Client: My target is a YgjP-like metallopeptidase domain-containing protein from Oscillatoriales: MTTSKSPTDYQITIAQIPVQVIRKSIKNLHIGVYPPEGRVRVAAPLHFTDDNIRLAIISRLSWIKKHQAKFAAQPRQSPR

My starting binder is this nanobody: QVQLVESGGGLAKPGGSLRLSCVATGTTHPFILMGWYRQAPGKDRELVAEINRGGRARYADSVKGRFTISRDDAKNAVYLQMSDLKSEDTAVYYCNIWQYIDRRGEYVVVPYWGQGTRVTVSS

Predicted complex (target, then binder):
Amino acid sequence: MTTSKSPTDYQITIAQIPVQVIRKSIKNLHIGVYPPEGRVRVAAPLHFTDDNIRLAIISRLSWIKKHQAKFAAQPRQSPR
Amino acid sequence: QVQLVESGGGLAKPGGSLRLSCVATGTTHPFILMGWYRQAPGKDRELVAEINRGGRARYADSVKGRFTISRDDAKNAVYLQMSDLKSEDTAVYYCNIWQYIDRRGEYVVVPYWGQGTRVTVSS
């Protein structure tokens, strides 16, 4: 079985969305969209292939865009 | 609650065939990655085969050409067709499925495991 090795912290662009990818010793893959700008970050287990990581992101592009839109509608530091 | 039900294991002779099935219940979410692992006594659990949502499969070198993985998303099922069985294939086989869950605005992909089905290949 052949696997590709990638850096542990890098950025890719999918559908013009910059995505930070961090590979580390974790059991689950996480995709998050974070305030204030809707920055996208993926934390992936060390054994996931680059293809599987890209597929996970691509498969949920609508989810990512929906959550980015939520942050664009909510000001940073809103009181409640 | 997600439940994985494995079937199709048992006793086979060398050169024989078995078809393992794993059906997931208690979920309507699509599975990102589905697969089979195996564990022989005294050994670590090892990947046998996996198939992703795009239909791309990969196999352990020891089973290439003999085993075929497939998935049926309408039935929430993954199958392992095992042919030309060898005594070295004797193990408990575990279904493994990776599924999306939504946690506090995060997309998380988590693994679920079956209870295992025993395959014994003896001469």

How does it sit?

Consultant: It has no reliably predicted position on the target. Every structure and outcome here is computed, not measured. Numbering runs sequentially along each chain, without an antibody scheme, and swaps are always in the binder.

Client: Does swapping glycine 54 to phenylalanine and tyrosine 59 to lysine in CDR2, with valine 110 to tyrosine in CDR3, strengthen its hold?

Consultant: No, predicted binding gets weaker. Neither version settles into place, so contacts cannot explain why.

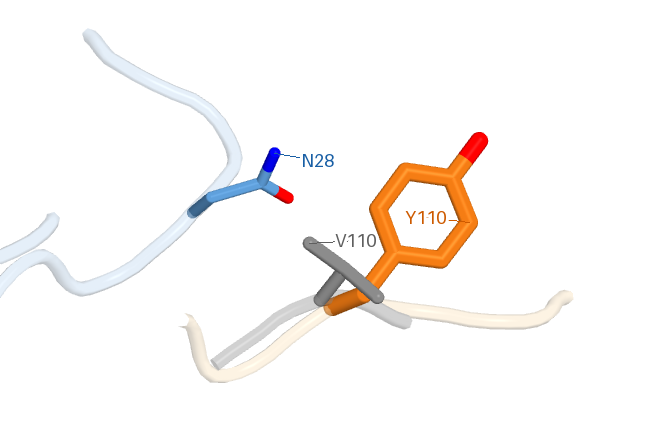
Valine 110 to tyrosine near target Asn28, with the old side chain gray, the new one orange and the target blue. Each close-up shows one of several predicted models, with close polar atoms joined by dashes; some don't hold up in repeat predictions, and the text doesn't count them.

Client: Does the starting design stick better with arginine 58 to leucine in CDR2, plus glutamate 106 to aspartate and tyrosine 107 to tryptophan in CDR3?

Consultant: No, modelled binding is worse, and the placement remains uncertain.

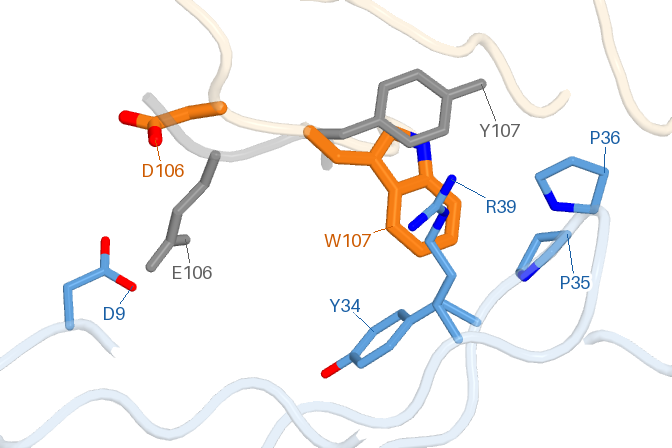
Tyrosine 107 to tryptophan and glutamate 106 to aspartate near target Tyr34, Pro35 and Arg39, with the old binder overlaid on the new pose.

Client: True or false: glycine 54 to serine, with aspartate 102 to threonine and valine 110 to isoleucine in CDR3, changes binding very little.

Consultant: False; predicted binding deteriorates from the start, again without a dependable interface.

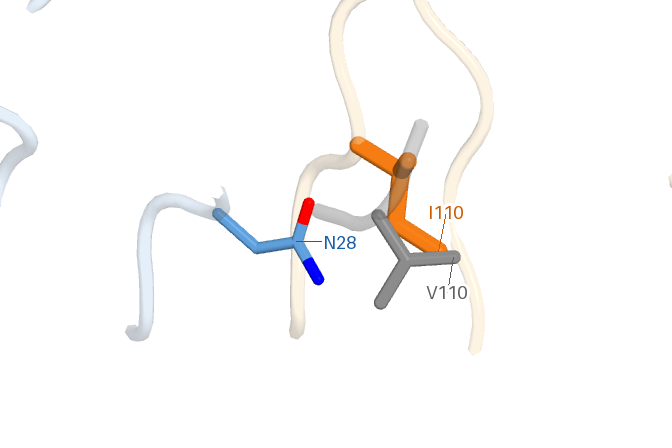
Valine 110 to isoleucine near target Asn28.

Client: How do arginine 53 to lysine in CDR2 and tyrosine 100 to phenylalanine, aspartate 102 to serine and glutamate 106 to tyrosine in CDR3 alter recognition?

Consultant: Computed recognition worsens, with no trustworthy contacts to interpret. The starting design stays.

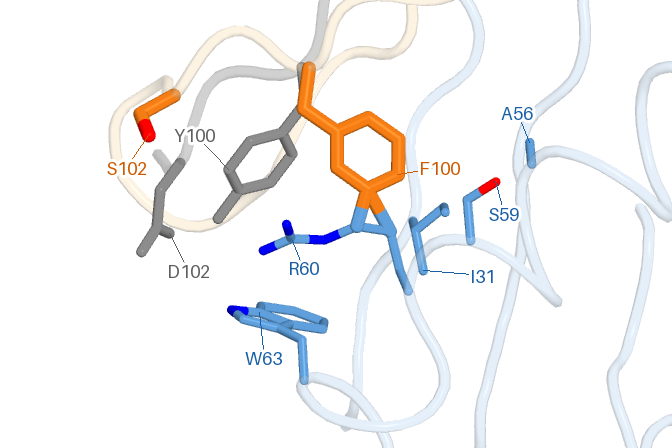
Tyrosine 100 to phenylalanine and aspartate 102 to serine near target Arg60 and Trp63.

Client: Do asparagine 52 to threonine in CDR2, plus glycine 105 to tyrosine and glutamate 106 to serine in CDR3, make the association less stable?

Consultant: No, predicted association becomes far more stable, making this the best design so far. A defined pose appears: binder Tyr105 forms a backbone-to-backbone hydrogen bond with target Val33 and rests against target His67 and Phe71. Binder Ser106 grazes target Ile31, Gly32 and Trp63, while binder Thr52 makes no lasting contact. The new ring and its smaller neighbour probably let CDR3 lie along the target's strand, though no swap is isolated.

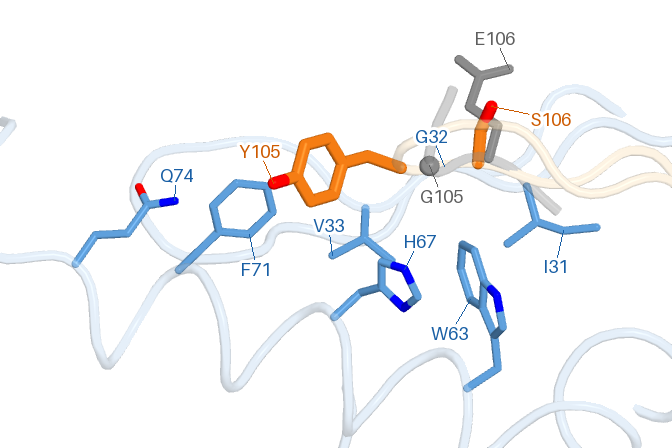
Glycine 105 to tyrosine and glutamate 106 to serine near target Gly32, Val33, His67 and Phe71.

Client: In that design, binder Tyr100 leans on target Arg60. Binder Tyr107 contacts target Ile31, Arg60 and Trp63, and hydrogen-bonds to the target backbone at Ile31 and Ala56. Is it beneficial to swap tyrosine 100 to glutamate, tyrosine 105 to methionine, serine 106 to aspartate and tyrosine 107 to methionine?

Consultant: No, it is predicted to be highly detrimental. The defined pose disappears, plausibly because three aromatic rings leave the interface together.

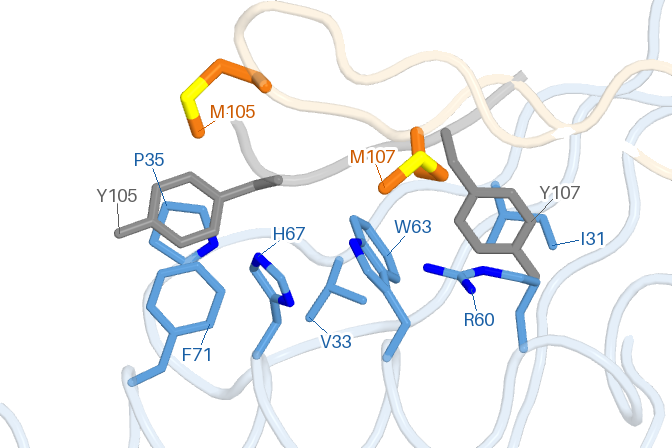
Tyrosine 107 to methionine and tyrosine 105 to methionine near target Ile31, Trp63 and Phe71.

Client: Does the binder stick better with arginine 53 to lysine, arginine 58 to leucine and serine 106 to leucine? Neither arginine has a steady partner, and the serine only brushes the target.

Consultant: No, expected binding is far worse, with no reliable placement. Leucine may be too bulky beside the target's strand.

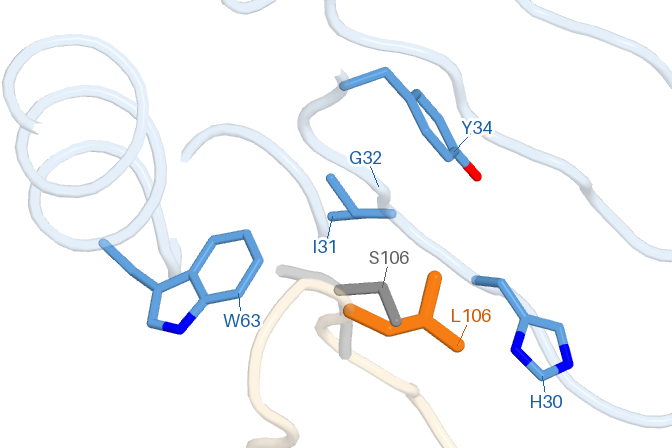
Serine 106 to leucine near target Ile31, Gly32 and Trp63.

Client: Binder Val109 touches target Leu29 and pairs with its backbone. True or false: arginine 58 to glycine, tyrosine 105 to aspartate and valine 109 to proline change little.

Consultant: False; computed binding deteriorates sharply and the pose is lost. Proline lacks the amide hydrogen used in strand pairing, and aspartate cannot replace a ring's packing, so either could contribute.

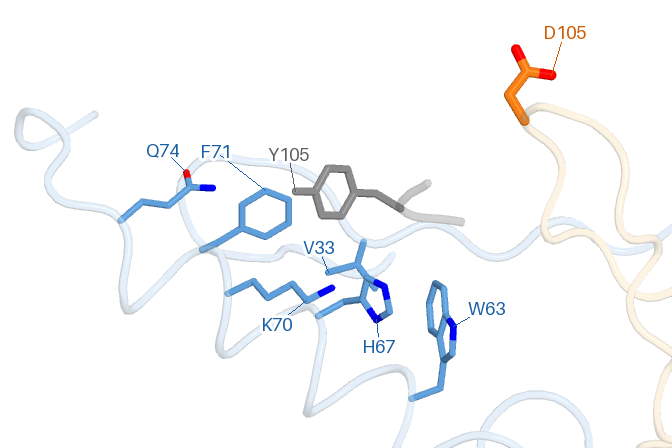
Tyrosine 105 to aspartate near target Val33, His67 and Phe71, with the variant overlaid on the earlier pose.

Client: How do threonine 52 to histidine, tyrosine 100 to aspartate, tyrosine 105 to methionine and valine 108 to tryptophan alter recognition? That valine lies against target Asn28 and His30.

Consultant: Predicted recognition worsens greatly, leaving no clear pose. Lost aromatic packing and crowding by tryptophan are both plausible causes.

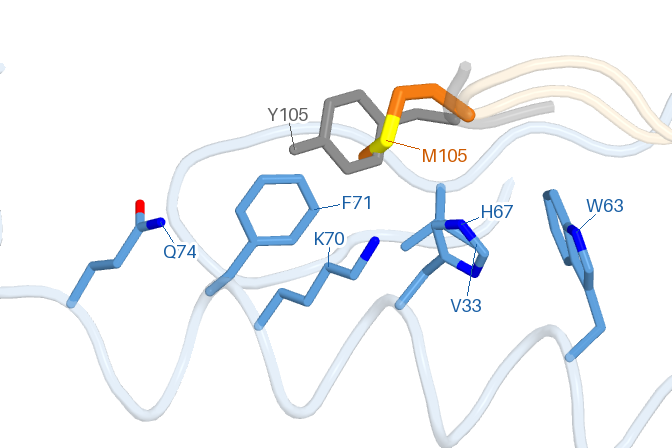
Tyrosine 105 to methionine near target Val33, His67 and Phe71.

Client: Do arginine 53 to lysine, tyrosine 107 to phenylalanine and valine 108 to threonine destabilise the association? This is the tyrosine bonded to target Ala56.

Consultant: No, modelled association becomes more stable, and all three carry forward in the best design so far. Binder Phe107 loses that bond, keeps the other contacts and adds target Ile64. Binder Thr108 hydrogen-bonds to target His30, while binder Lys53 has no steady partner. Elsewhere, binder Leu33 meets target Leu55, and binder Asp102 meets target Trp63. Possibly a nonpolar ring suits the isoleucines, and a hydroxyl suits the histidine.

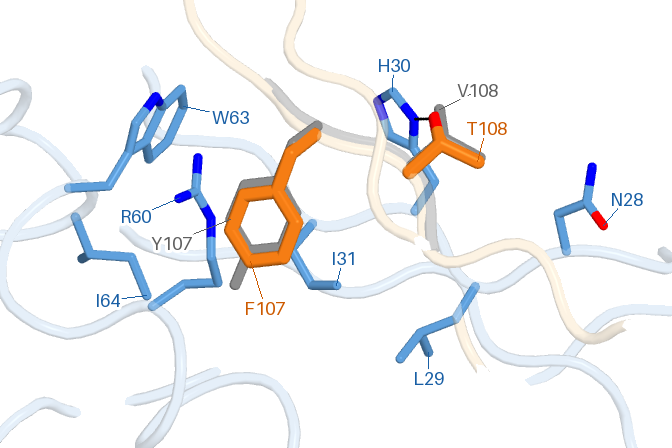
Tyrosine 107 to phenylalanine and valine 108 to threonine near target His30, Ile31, Trp63 and Ile64.

Client: Now binder Ile32 in CDR1 touches target Ser59 and Arg60, and binder Arg58 forms a salt bridge with target Asp51. Are isoleucine 32 to methionine, arginine 58 to threonine and tyrosine 105 to arginine beneficial?

Consultant: No, they are computed to be strongly detrimental. Binder Met32 shifts to target Leu55 and Ala56, the salt bridge goes, and binder Asp102 leaves target Trp63. Binder Arg105 keeps the backbone bond but loses target His67 and Phe71, suggesting that backbone pairing alone is insufficient there.

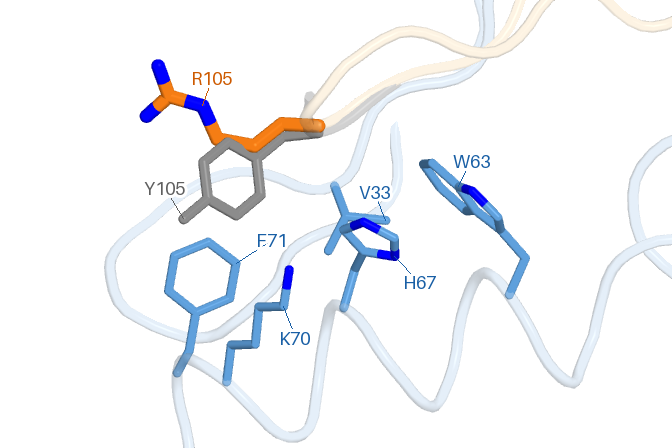
Tyrosine 105 to arginine near target Val33, His67 and Phe71.

Client: Binder Asp102 forms a salt bridge with target Arg60, and binder Arg104's backbone bonds to target His67. True or false: aspartate 102 to lysine, arginine 104 to proline and serine 106 to isoleucine make little difference.

Consultant: False; predicted binding falls steeply and the placement becomes uncertain. Lysine may repel target Arg60, proline may distort the loop, and isoleucine may crowd the strand.

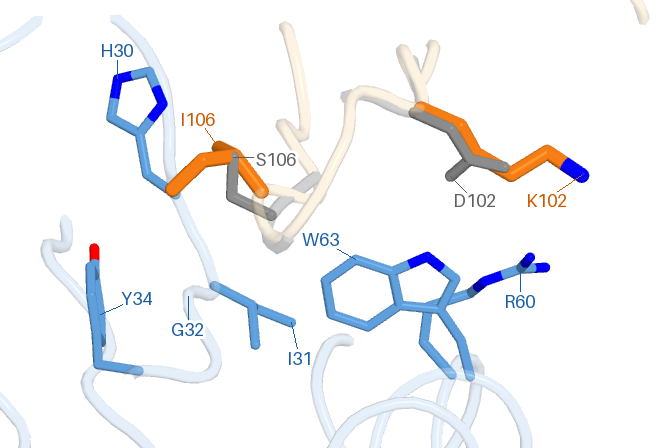
Serine 106 to isoleucine and aspartate 102 to lysine near target Gly32, Arg60 and Trp63.

Client: How does recognition respond to leucine 33 to isoleucine, serine 106 to tyrosine and phenylalanine 107 to leucine? The old leucine touches target Leu55, and the phenylalanine nestles among target Ile31, Arg60, Trp63 and Ile64.

Consultant: Modelled recognition is far worse, without a settled pose. Leucine may fill the ring's space poorly, while tyrosine again puts bulk where serine fits.

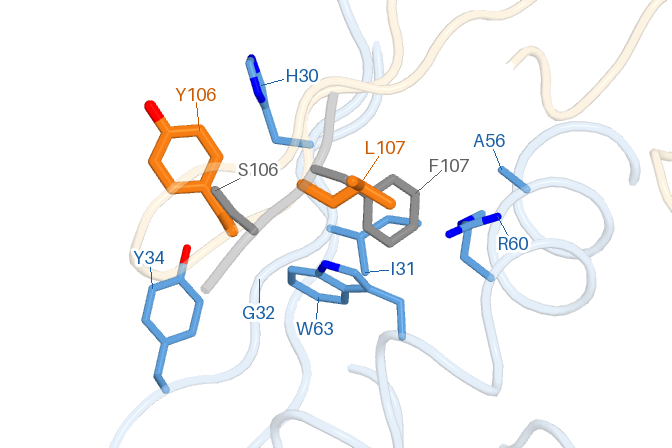
Phenylalanine 107 to leucine and serine 106 to tyrosine near target Ile31, Arg60 and Trp63.

Client: Along that same contact stretch, do aspartate 102 to glycine, tyrosine 105 to aspartate, serine 106 to leucine and phenylalanine 107 to tyrosine make the association less stable?

Consultant: Yes, far less stable in the prediction, with no dependable pose. Binder Tyr107 is compatible with an earlier interface, so suspicion falls mainly on the other swaps.

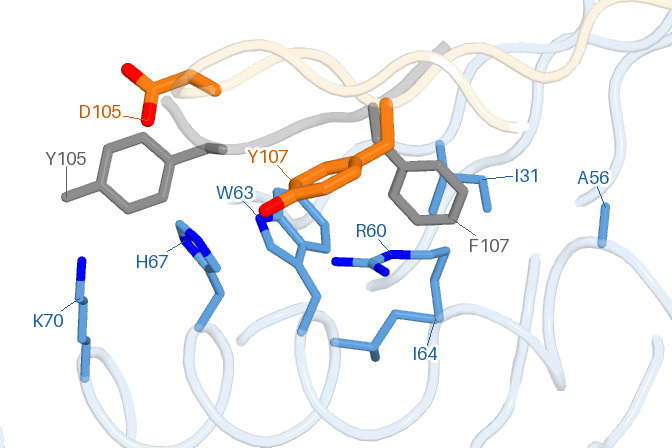
Phenylalanine 107 to tyrosine and tyrosine 105 to aspartate near target Ile31, Trp63 and His67.

Client: Binder Tyr100 now hydrogen-bonds to target Arg60, and binder Pro111 rests on target Asn28 and Phe48. Do tyrosine 100 to leucine, valine 109 to isoleucine and proline 111 to valine benefit engagement?

Consultant: No, predicted engagement suffers. Binder Leu100 touches target Arg60 without the bond, binder Ile109 adds target Ala56, and binder Val111 keeps target Phe48 while its backbone bonds to target Asn28. However, binder Ile32 loses target Ser59 and binder Asp102 loses target Trp63. Losing proline's rigidity might loosen the loop.

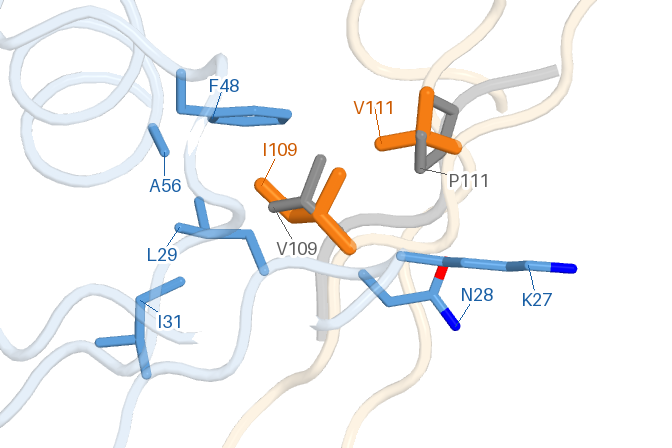
Valine 109 to isoleucine and proline 111 to valine near target Asn28, Leu29, Phe48 and Ala56.

Client: Does the binder stick better with tyrosine 100 to isoleucine and aspartate 102 to proline, replacing two partners of target Arg60, plus proline 111 to asparagine?

Consultant: No, computed binding is worse. Binder Ile100 still contacts target Arg60, but binder Pro102 hardly reaches it, and binder Asn111 only skims target Asn28, His47 and Phe48. Lost polar bonds and thinner packing could explain it.

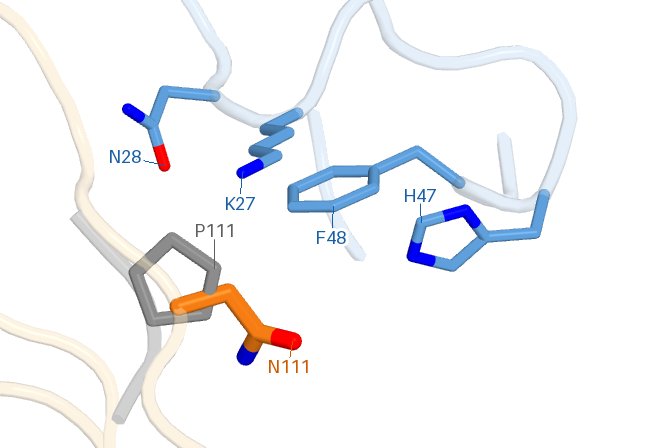
Proline 111 to asparagine near target Asn28, His47 and Phe48.

Client: In CDR3, Trp98 lies against target Phe48 and Asn52, Arg103 grazes target Trp63, and Thr108 bonds to target His30. True or false: tryptophan 98 to isoleucine, arginine 103 to glutamate and threonine 108 to aspartate barely matter.

Consultant: False; expected binding deteriorates greatly, and no clear pose survives. Removing the broad ring or adding negative charges may be responsible.

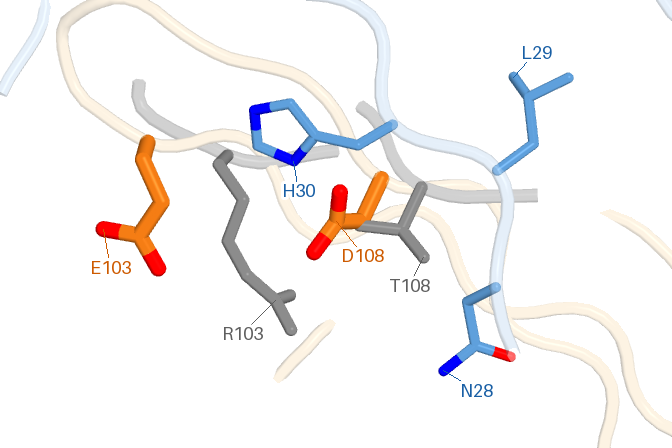
Threonine 108 to aspartate and arginine 103 to glutamate, with target Asn28, Leu29 and His30.

Client: How do proline 30 to leucine in CDR1, tyrosine 100 to leucine, aspartate 102 to tyrosine and arginine 104 to glycine alter recognition? The proline has no steady partner, the next two engage target Arg60, and the arginine bonds to target His67.

Consultant: Predicted recognition improves, so these swaps are kept. Binder Tyr102 hydrogen-bonds to target Arg60 and lies against both it and target Trp63, perhaps outweighing the lost salt bridge. Binder Leu100 contacts that arginine too, and binder Leu30 brushes it. Binder Gly104 only grazes target Trp63 and His67, but its flexibility may help binder Tyr105 make its new contact with target Lys70. Binder Ile32 loses target Ser59. No single swap can take the credit.

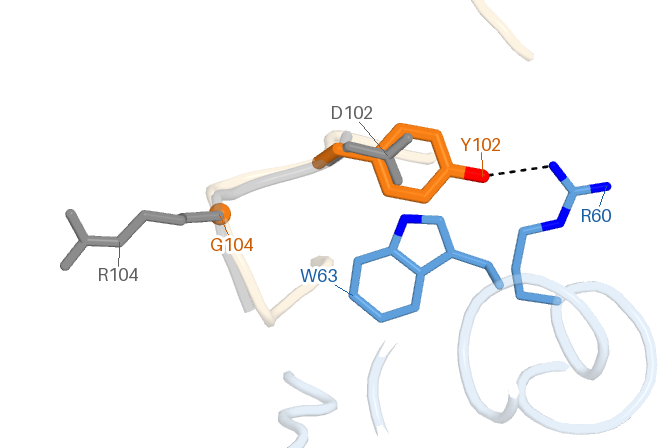
Aspartate 102 to tyrosine and arginine 104 to glycine near target Arg60 and Trp63.

Client: Which design is best overall?

Consultant: That last variant, predicted to bind far better than the start, with moderate confidence in its interface: QVQLVESGGGLAKPGGSLRLSCVATGTTHLFILMGWYRQAPGKDRELVAEITKGGRARYADSVKGRFTISRDDAKNAVYLQMSDLKSEDTAVYYCNIWQLIYRGYSFTVVPYWGQGTRVTVSS

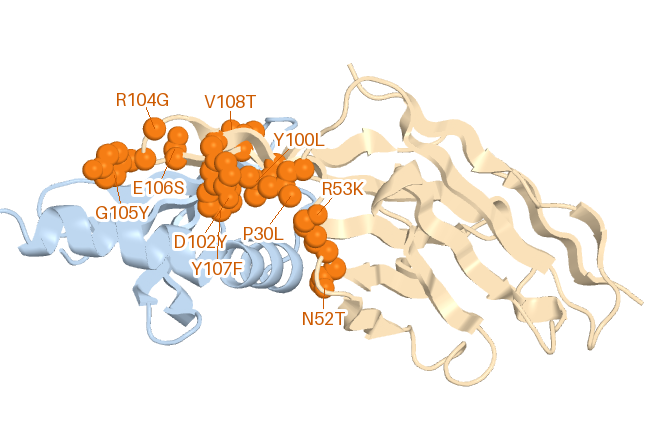
The final complex, with the target pale blue, the binder pale orange and side chains that differ from the start as orange spheres.

Client: What does this target want from a binder?

Consultant: The predictions favor a CDR3 that pairs with the target's strand, joining the backbones of binder positions 105, 107 and 109 to target Val33, Ile31 and Leu29. Aromatic side chains cover the neighbouring, largely helical surface: binder Trp98 on target Phe48, Asn52, Leu55 and Ala56; binder Tyr102 and Phe107 around target Arg60 and Trp63; and binder Tyr105 on target His67, Lys70 and Phe71.

They also favor a small serine at binder 106, a threonine at 108 to bond with target His30, and nonpolar support from binder Leu33, Leu100, Val109, Val110 and Pro111. In the binder, avoid bulk at 106, proline at 109, positive charge at 102, and losing the rings at 98, 105 or 107. Because the swaps come in groups, each preference remains an inference.